# A minibinder for nuclear hormone receptor nhr-49, variant by variant

The target, nuclear hormone receptor family member nhr-49 (possibly one domain of it): MEDKIILLKNYAPQHLILMPAFRSPDTTRVCLFNNTYMSRDQSSELNSFAAFKTSNITPRVLDEIVWPMRQLQMREEEFVCLKALAFLHPEAKGLTPTSQTLVREARNRVLKALYAFIVENNRDEAPTRYGNILLLAPALKALTQLLIENMTLTKFFGLAEVDSLLSEFILDDISDQSVAPVNLQAHLSSPTTLPNSVASHVSGISSIDGNLLVKL

The starting binder: GFFDFDFDFDDDDLDFILELIEAIFGINIDPLDDDELEELIELFVERMYRFLELANLEDGDPEDLRRTVREYRRASGRFFRFIRRYRRRIRRR

Predicted complex (target, then binder):
């Protein structure tokens, strides 16, 4: 019971990168809700995800996650396996030695299932395809850490608009293609940041207009 | 299976799950009544159960993986339809 909660807590920030990356059709911008985007330079896009903007990770998410996903033409089954591999982290802090063993064995089953799926669909390229999918994990962890550090600073300095932009990544439903315009000019007061870092949980997230949910 | 998802949560586990849902999905759950909160938790837990079934794929059969991902997608769809149904109330906070 508590072990599943520990794994969820460890995984949740990685989801904020993985889901937008899989939805992004090319390397020019990260696809958010309602056909809104975060561009590579973040200069004039309407609806910016403030944590991405202030952490300056958008170019790296595009180059290190989105581009490889597009080059591989990653299938939904492969993406869900990648999520499961990110979730099943046996080194998550707080797991008992017995739970670490169970998590490692579970991760091995997902690794085997991913490989068998790749062999069925891409026989000749299977070894390199398998490796290239798995090599997304180091980049994902590095980018997730930068995102978490920036979210902590933003929340600590009382920037509530960051929380509302986080919800756009989370409330994606792929089955819903409708777009609601977002009036960014009314509404981001992004000018106040100070660089001192303090670890904290993200809380107080407010919802964002954008009747868009990405289905995986 | 090695990850049977036992959903006998105590009150602390329920509070954490609700905080996690608010944080990840960017919603405010204060307007939801007890029946709506129970449905939200059940849908989230079902989505997680179907996701964790990937860890029970014993022989690595690609058809089993496709089926498991399909069930996960269906559970995710039910969960996100619930979120969308209450989006108007959730956003007003």
């Amino acid at each position: 019971m508590e072990d599943k909660i520990i794994l969820l807590k460890n995984y949740a920030p990685q989801h904020l990168i993985l889901m937008p990356a899989f939805r992004s059709p090319d390397t020019t911008r990260v696809c958010l809700f309602n056909n809104t985007y975060m561009s590579r330079d973040q200069s004039s896009e309407l609806n910016s995800f403030a944590a991405f903007k202030t952490s300056n990770i958008t170019p790296r998410v595009l180059d290190e996650i989105v581009w490889p996903m597009r080059q591989l033409q990653m299938r939904e089954e492969e993406f869900v396996c990648l999520k499961a591999l990110a979730f099943l982290h046996p080194e998550a802090k707080g797991l008992t030695p017995t739970s670490q063993t169970l998590v490692r064995e579970a991760r091995n089953r997902v690794l085997k299932a991913l490989y068998a799926f790749i062999v069925e669909n891409n026989r000749d390229e299977a070894p390199t395809r398998y490796g290239n999918i798995l090599l997304l994990a180091p980049a994902l962890k590095a980018l997730t850490q930068l995102l978490i550090e920036n979210m902590t600073l933003t929340k600590f300095f009382g920037l509530a608009e960051v929380d509302s932009l986080l919800s756009e990544f989370i409330l994606d439903d792929i089955s819903d293609q409708s777009v609601a315009p977002v009036n960014l000019q009314a509404h981001l007061s992004s000018p106040t940041t100070l660089p001192n870092s303090v670890a904290s949980h993200v809380s107080g997230i407010s919802s964002i207009d954008g009747n868009l949910l990405v289905k995986l | 299976g090695f990850f049977d998802f036992d959903f006998d949560f105590d009150d602390d586990d329920l509070d954490f799950i609700l905080e996690l849902i608010e944080a990840i999905f960017g919603i405010n759950i204060d307007p939801l009544d007890d029946d709506e909160l129970e449905e939200l938790i059940e849908l989230f837990v079902e989505r997680m159960y179907r996701f964790l079934e990937l860890a029970n794929l014993e022989d690595g059969d690609p058809e089993d993986l496709r089926r498991t991902v399909r069930e996960y997608r269906r559970a995710s769809g039910r969960f996100f339809r619930f979120i969308r149904r209450y989006r108007r109330r959730i956003r007003r906070r």

Every structure and every binding outcome described here is computed; none has been measured.

1. The starting binder is the first reference, the design each variant is compared with. This variant makes three swaps: D to F at position 13, L to A at position 54 and E to A at position 58. In the reference, L54, on the binder's second helix, packs against the target's V80 and C81. D13, on the first helix, only grazes M1 and I5, and E58, in the loop after the second helix, only grazes R109. The variant's predicted grip on the target is much looser than before, and the reference stays. The model does not settle on a pose, so there are no new contacts to read. One plausible factor is that alanine is too small to fill leucine's place beside V80 and C81, but the three swaps cannot be separated.

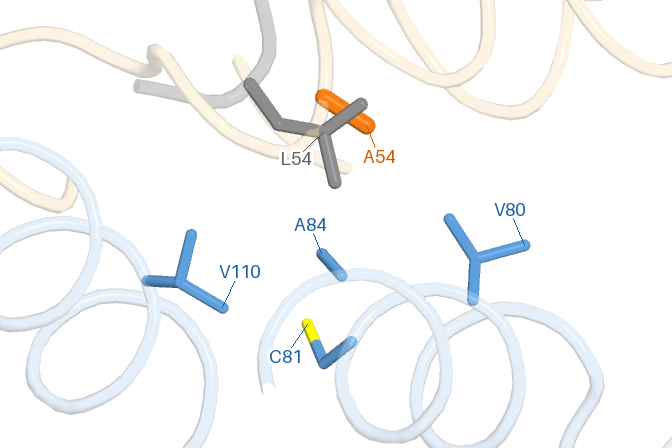
L to A at position 54, with the old side chain in gray, the new one in orange and the target's V80, C81, A84 and V110 in blue. Dashes in these pictures mark polar contacts in a single prediction; the text follows the consensus of the predictions, so the two can differ.

2. Two swaps come next: F to Y at position 5 and A to E at position 55. F5, in the binder's N-terminal loop, rests on the target's K4. A55, near the end of the second helix, sits against A106. Per the model, the pair probably impairs recognition of the target, so the reference is kept. Y5 loses its steady contact. E55 gives up A106, though its backbone now hydrogen-bonds to the target's R109. A likely reason is that glutamate, larger than alanine and charged, is a poor partner for the nonpolar A106; the change at position 5 may matter too.

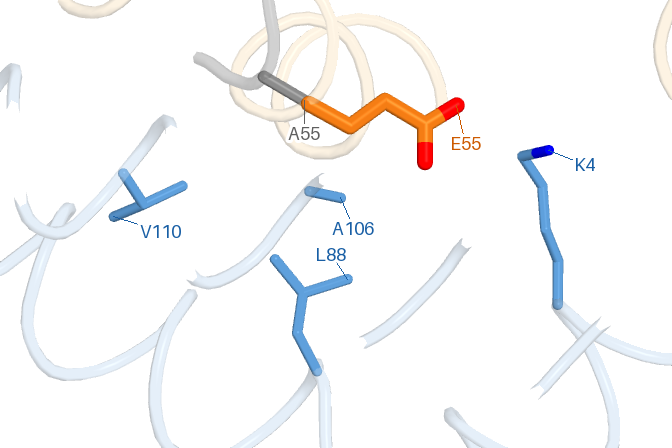
A to E at position 55, near the target's K4, L88, A106 and V110.

3. This variant pairs L to W at position 54 with R to W at position 87. L54 is again the leucine against the target's V80 and C81, while R87, late in the third helix, lies against L171. From what the model says, the pair likely diminishes binding, and by a large margin. The reference does not change. No dependable pose emerges, so the new contacts are unknown. Tryptophan is far bulkier than leucine and may not fit where L54 sits, but the swap at position 87 could equally be to blame.

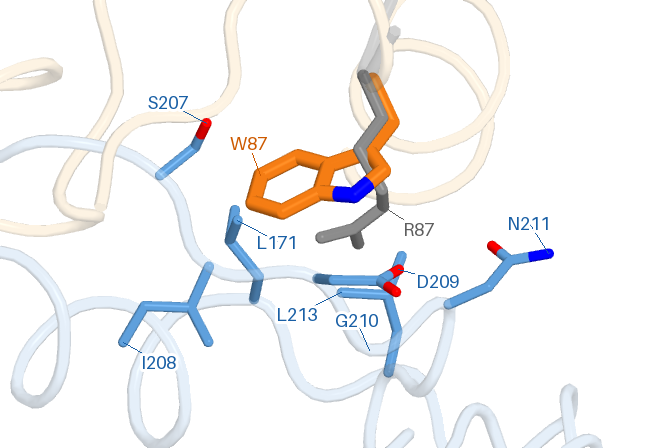
R to W at position 87, laid onto the earlier design's pose, near the target's L171, S207, I208, D209, G210, N211 and L213.

4. Three swaps are made together: G to V at position 26, F to M at position 51 and L to M at position 65. G26, in the loop after the first helix, merely brushes the target's S167, I170 and L171. F51, on the second helix, packs against V80, K83, A84 and F87. L65, on the third, packs against E77, C81 and F117. It is this trio whose consequences for binding are reported here: predicted binding holds at about the same level, and the reference stays. M51 keeps all of F51's contacts, and M65 keeps those of L65 while adding A113. Methionine is also nonpolar and fairly long, which probably explains why so little changes.

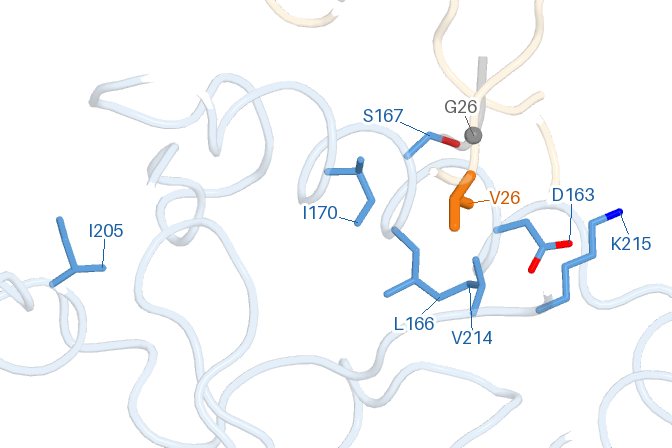
G to V at position 26, near the target's D163, L166, S167, I170, I205, V214 and K215.

5. Here F to L at position 51 is joined by I to V at position 83. F51 has the four contacts just described, and I83, on the third helix, touches the target's L171. The variant's predicted grip on the target is about as tight as before, so the reference is retained. L51 holds on to K83 and A84 but loses V80 and F87, and V83 has no steady contact. Elsewhere, the binder's I24 reaches H15, and L52 trades K4 for L88. Leucine is still nonpolar, so it may do enough of phenylalanine's work here.

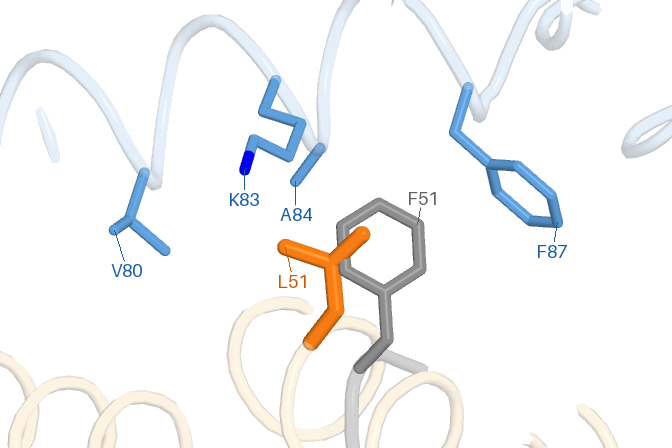
F to L at position 51, near the target's V80, K83, A84 and F87.

6. The next three swaps are F to V at position 9, A to F at position 55 and F to I at position 80. F9, in the N-terminal loop, covers the target's M1; A55 sits on A106; F80, on the third helix, only skims V214. Per the model, the trio probably impairs recognition of the target, and badly, so it is not carried forward. F55 gains many partners: A84, F87, L88, A106 and V110, plus a backbone hydrogen bond to R109. V9 and I80 have no steady contact, and the binder's M48 loses both L8 and F87. The bulk of F55 may push neighboring residues out of place, though the other swaps could contribute.

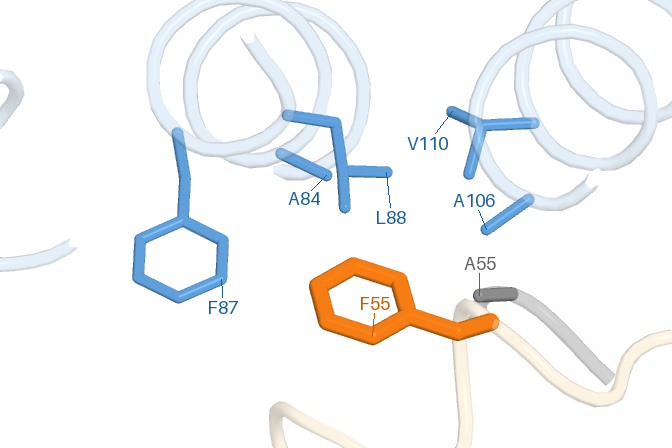
A to F at position 55, near the target's A84, F87, L88, A106 and V110.

7. This variant has F to W at position 2 and, again, A to F at position 55. F2, close to the binder's N-terminus, packs against the target's L102 and A106, the same A106 that A55 touches. From what the model says, the pair likely diminishes binding, and the reference stands. Yet W2 packs against D3, K4, L7, S99, L102 and V103, with hydrogen bonds to K4 (from its backbone) and S99. F55 repeats its broad set of contacts. Meanwhile M48 loses F87, F51 loses V80 and L52 loses K4. More contact at the swapped positions does not bring a better prediction; a large side chain at position 55 may again be disturbing the second helix.

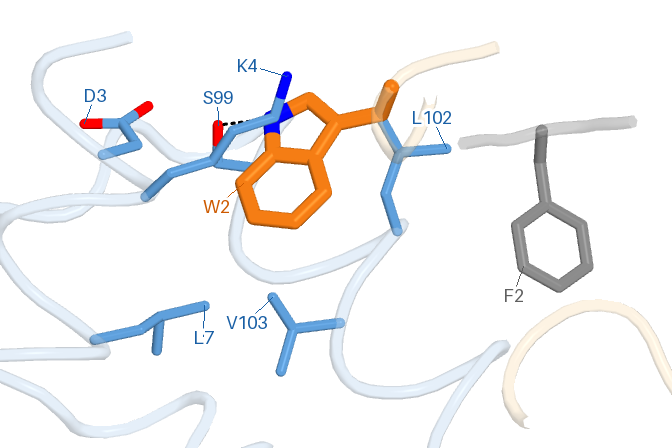
F to W at position 2, with the old binder laid onto the new pose, near the target's D3, K4, L7, S99, L102 and V103.

8. The swaps are A to L at position 23, R to K at position 84 and R to K at position 91. A23, on the first helix, and R84, on the third, graze the target's I170 and N211 respectively. R91, near the C-terminus, forms a salt bridge with D209. It is this trio whose consequences for binding are reported here: predicted binding holds at about the same level, and the reference is unchanged. L23 now packs against L166, while K84 and K91 have no steady contact. The salt bridge to D209 is therefore probably worth little, unless L23 makes up for its loss.

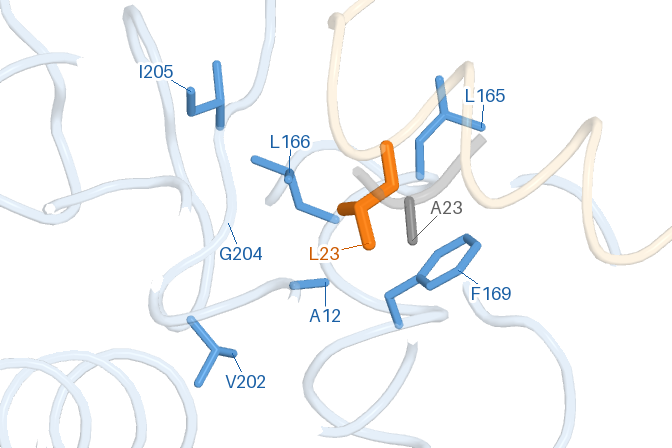
A to L at position 23, near the target's A12, L165, L166, F169, V202, G204 and I205.

9. Two phenylalanines become tyrosines: F to Y at position 2 and F to Y at position 25. F2 packs against the target's L102 and A106, and F25, at the end of the first helix, against I170. The variant's predicted grip on the target is tighter than before. Both swaps are carried forward, and this design becomes the reference. Oddly, Y2 has no steady contact in this pose and Y25 only grazes H15. The contacts do not explain the gain, and neither swap can be credited alone.

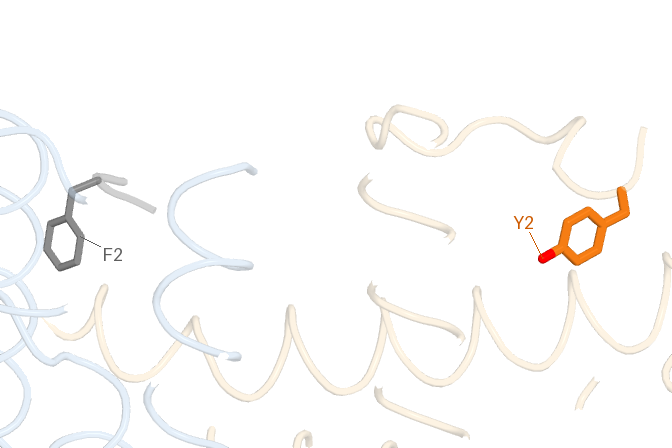
F to Y at position 2, with the old binder laid onto the new pose; no target residue is close enough to be drawn.

10. Built on that new reference, this variant has F to Y at position 9 and R to E at position 91. F9 packs against the target's M1, whereas R91 no longer has any steady contact. Per the model, the pair probably leaves recognition of the target about as it was, and neither swap is kept. Y9 only skims M1, E91 touches nothing steadily, and the binder's I17 loses I5. Reversing the charge at position 91 probably matters little because the side chain there is already free of the target.

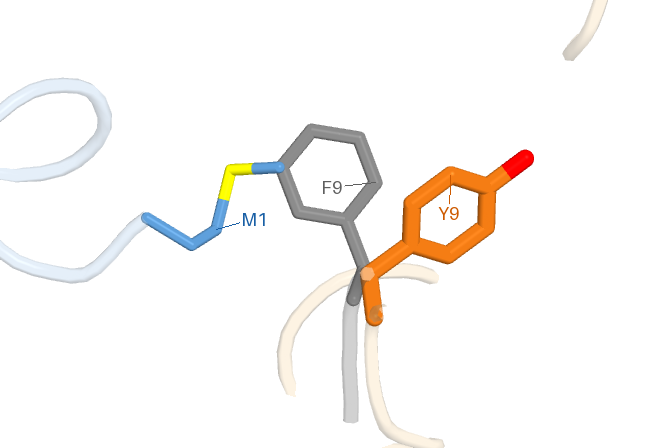
F to Y at position 9, near the target's M1.

11. Three swaps follow: E to Q at position 19, A to F at position 23 and F to E at position 80. E19 and F80 have no steady contact in the reference, while A23 packs against the target's L165 and L166. From what the model says, the trio likely enhances binding. All three swaps are carried forward, and this design is the new reference. F23 turns to L16 and M151, F9 gains E2, and M48 trades F87 for K4. Q19 and E80 still touch nothing steadily. The aromatic ring of F23 suits its nonpolar neighbors, but whether it produces the gain is not settled by this variant.

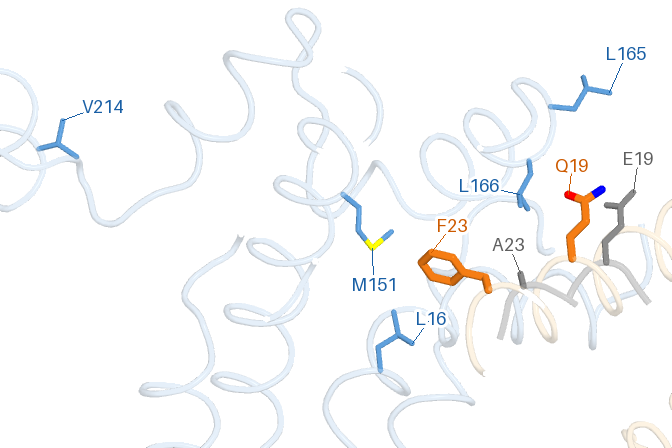
A to F at position 23 and E to Q at position 19, near the target's L16, M151, L165, L166 and V214.

12. The swaps are Y to F at position 2, D to H at position 13 and A to I at position 55. In the current reference, Y2 packs against the target's D3, L102 and V103 and hydrogen-bonds to D3. D13 packs against I5, and A55 makes a backbone hydrogen bond to R109. It is this trio whose consequences for binding are reported here: predicted binding worsens, and the reference stays. F2 has no steady contact. H13 adds E2, with a hydrogen bond, and I55 packs against L88 and A106 but loses R109. Phenylalanine lacks the hydroxyl of tyrosine and so cannot replace its hydrogen bond to D3, which may be part of the cost.

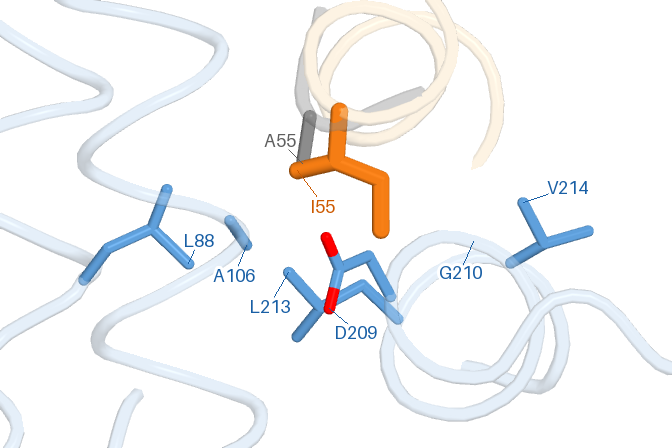
A to I at position 55, with the old binder laid onto the new pose, near the target's L88, A106, D209, G210, L213 and V214.

13. This variant combines F to Y at position 7 with F to V at position 23. F7, in the N-terminal loop, rests on the target's K4, and F23 on L16 and M151. The variant's predicted grip on the target is about the same as before, so the reference is retained. Y7 has no steady contact and V23 only brushes P181, but Y2 gains a backbone hydrogen bond to K4, and F3 picks up L102 and V103. These gains may offset the losses. The result also suggests that F23's contacts are not indispensable.

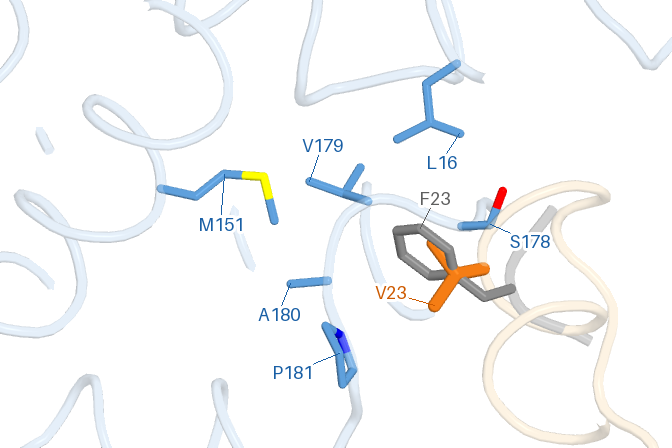
F to V at position 23, near the target's L16, M151, S178, V179, A180 and P181.

14. Next come F to D at position 3 and L to Y at position 57. F3, in the N-terminal loop, packs against the target's K4, L7 and L88; L57, in the loop after the second helix, barely meets R109 and A113. Per the model, the pair probably impairs recognition of the target, and the reference stays. D3 of the binder has no steady contact, Y57 still only grazes R109, and Y2 loses its hydrogen bond to the target's own D3. A charged aspartate cannot replace phenylalanine's nonpolar contact with L7 and L88, which is a likely cause, though Y57 may contribute.

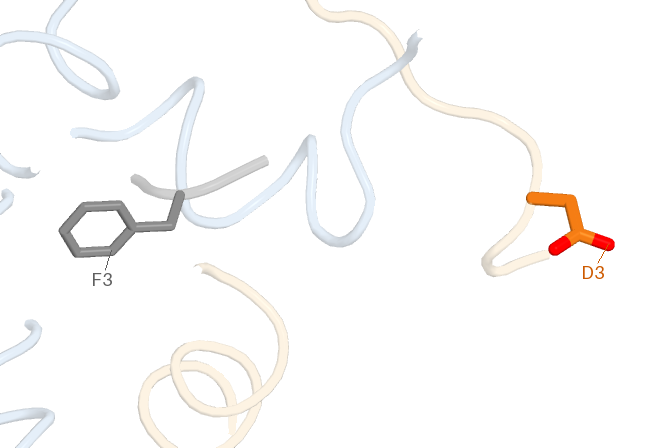
F to D at position 3, with the old binder laid onto the new pose; no target residue is close enough to be drawn.

15. The three swaps are F to V at position 9, F to W at position 51 and L to F at position 65. F9 packs against the target's E2 and I5, F51 against V80, K83, A84 and F87, and L65 against E77, C81 and F117. From what the model says, the trio likely diminishes binding, so nothing is carried forward. W51 swaps its packing on V80 for a side-chain hydrogen bond to that residue's backbone and adds Y11; F65 adds A113. V9, however, just grazes M1, and M48 and L52 both lose K4. The smaller valine may leave the loop poorly anchored, but the trio does not isolate it.

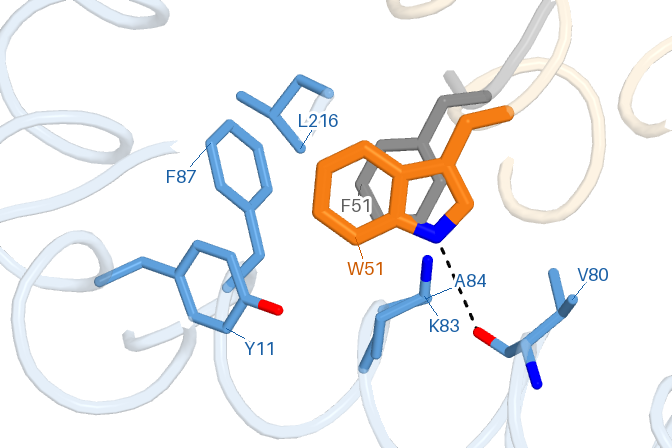
F to W at position 51, near the target's Y11, V80, K83, A84, F87 and L216.

16. The swaps here are I to L at position 24, L to V at position 52 and G to F at position 60. I24, on the first helix, packs against the target's F33. L52, on the second, packs against K4 and F87, and G60, in the loop before the third, only grazes A113 and A116. It is this trio whose consequences for binding are reported here: predicted binding worsens greatly, and the reference stands. L24 adds H15 and L16, and F60 packs firmly on both alanines, but V52 keeps only F87. Valine is shorter than leucine, which may explain the loss of K4; the contacts alone do not account for so large a drop.

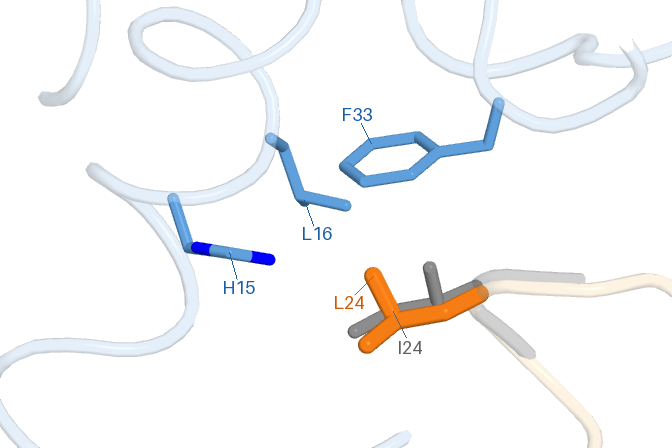
I to L at position 24, with the old binder laid onto the new pose, near the target's H15, L16 and F33.

The best design overall is the reference from variant 11, carrying Y2, Q19, F23, Y25 and E80. Its predicted binding is far stronger than the starting binder's.

The final binder: GYFDFDFDFDDDDLDFILQLIEFIYGINIDPLDDDELEELIELFVERMYRFLELANLEDGDPEDLRRTVREYRRASGRFERFIRRYRRRIRRR

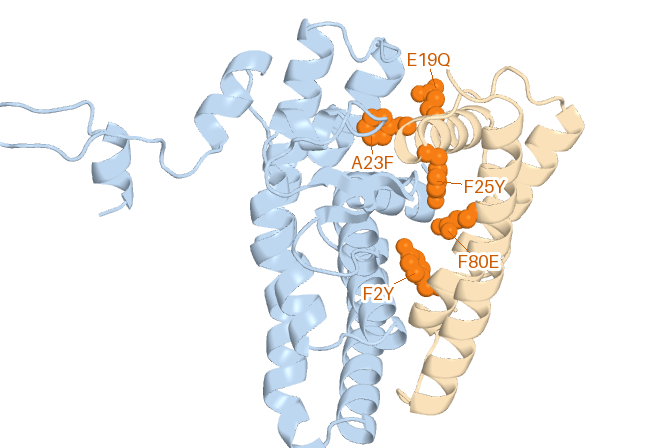
The whole final complex, with the target in pale blue, the binder in pale orange and the side chains that differ from the start as orange spheres.

**What this target wants from a binder**

The predictions favor a mostly nonpolar surface on the binder's second and third helices, set against the target's V80, C81, A84, F87 and F117. Position 51 tolerates phenylalanine, methionine or leucine; tryptophan appears only in a weaker combination. Leucine looks best kept at 54, where both alanine and tryptophan come with large losses, and probably at 52. Position 65 accepts leucine or methionine. Position 55 favors small alanine: glutamate, phenylalanine and isoleucine all appear in weaker variants, though never alone.

On the third helix, R66 and R73 pair with the target's acidic E120 and E76, and Y72 hydrogen-bonds to K83. These contacts persist in the final model, but no swap tests them.

In the N-terminal loop, the predictions favor tyrosine at position 2 and a nonpolar residue at position 3. Phenylalanine at 9 seems safer than valine, while tyrosine there is roughly neutral. Position 23 is more forgiving, and the charge at position 91 appears dispensable.

What to avoid, then, is bulk at position 55, a changed size at 54 and a charge at position 3. A longer contact list is not a reliable guide either, since some variants gain contacts and are still predicted to bind less well. Because every variant combines swaps, these preferences remain tentative.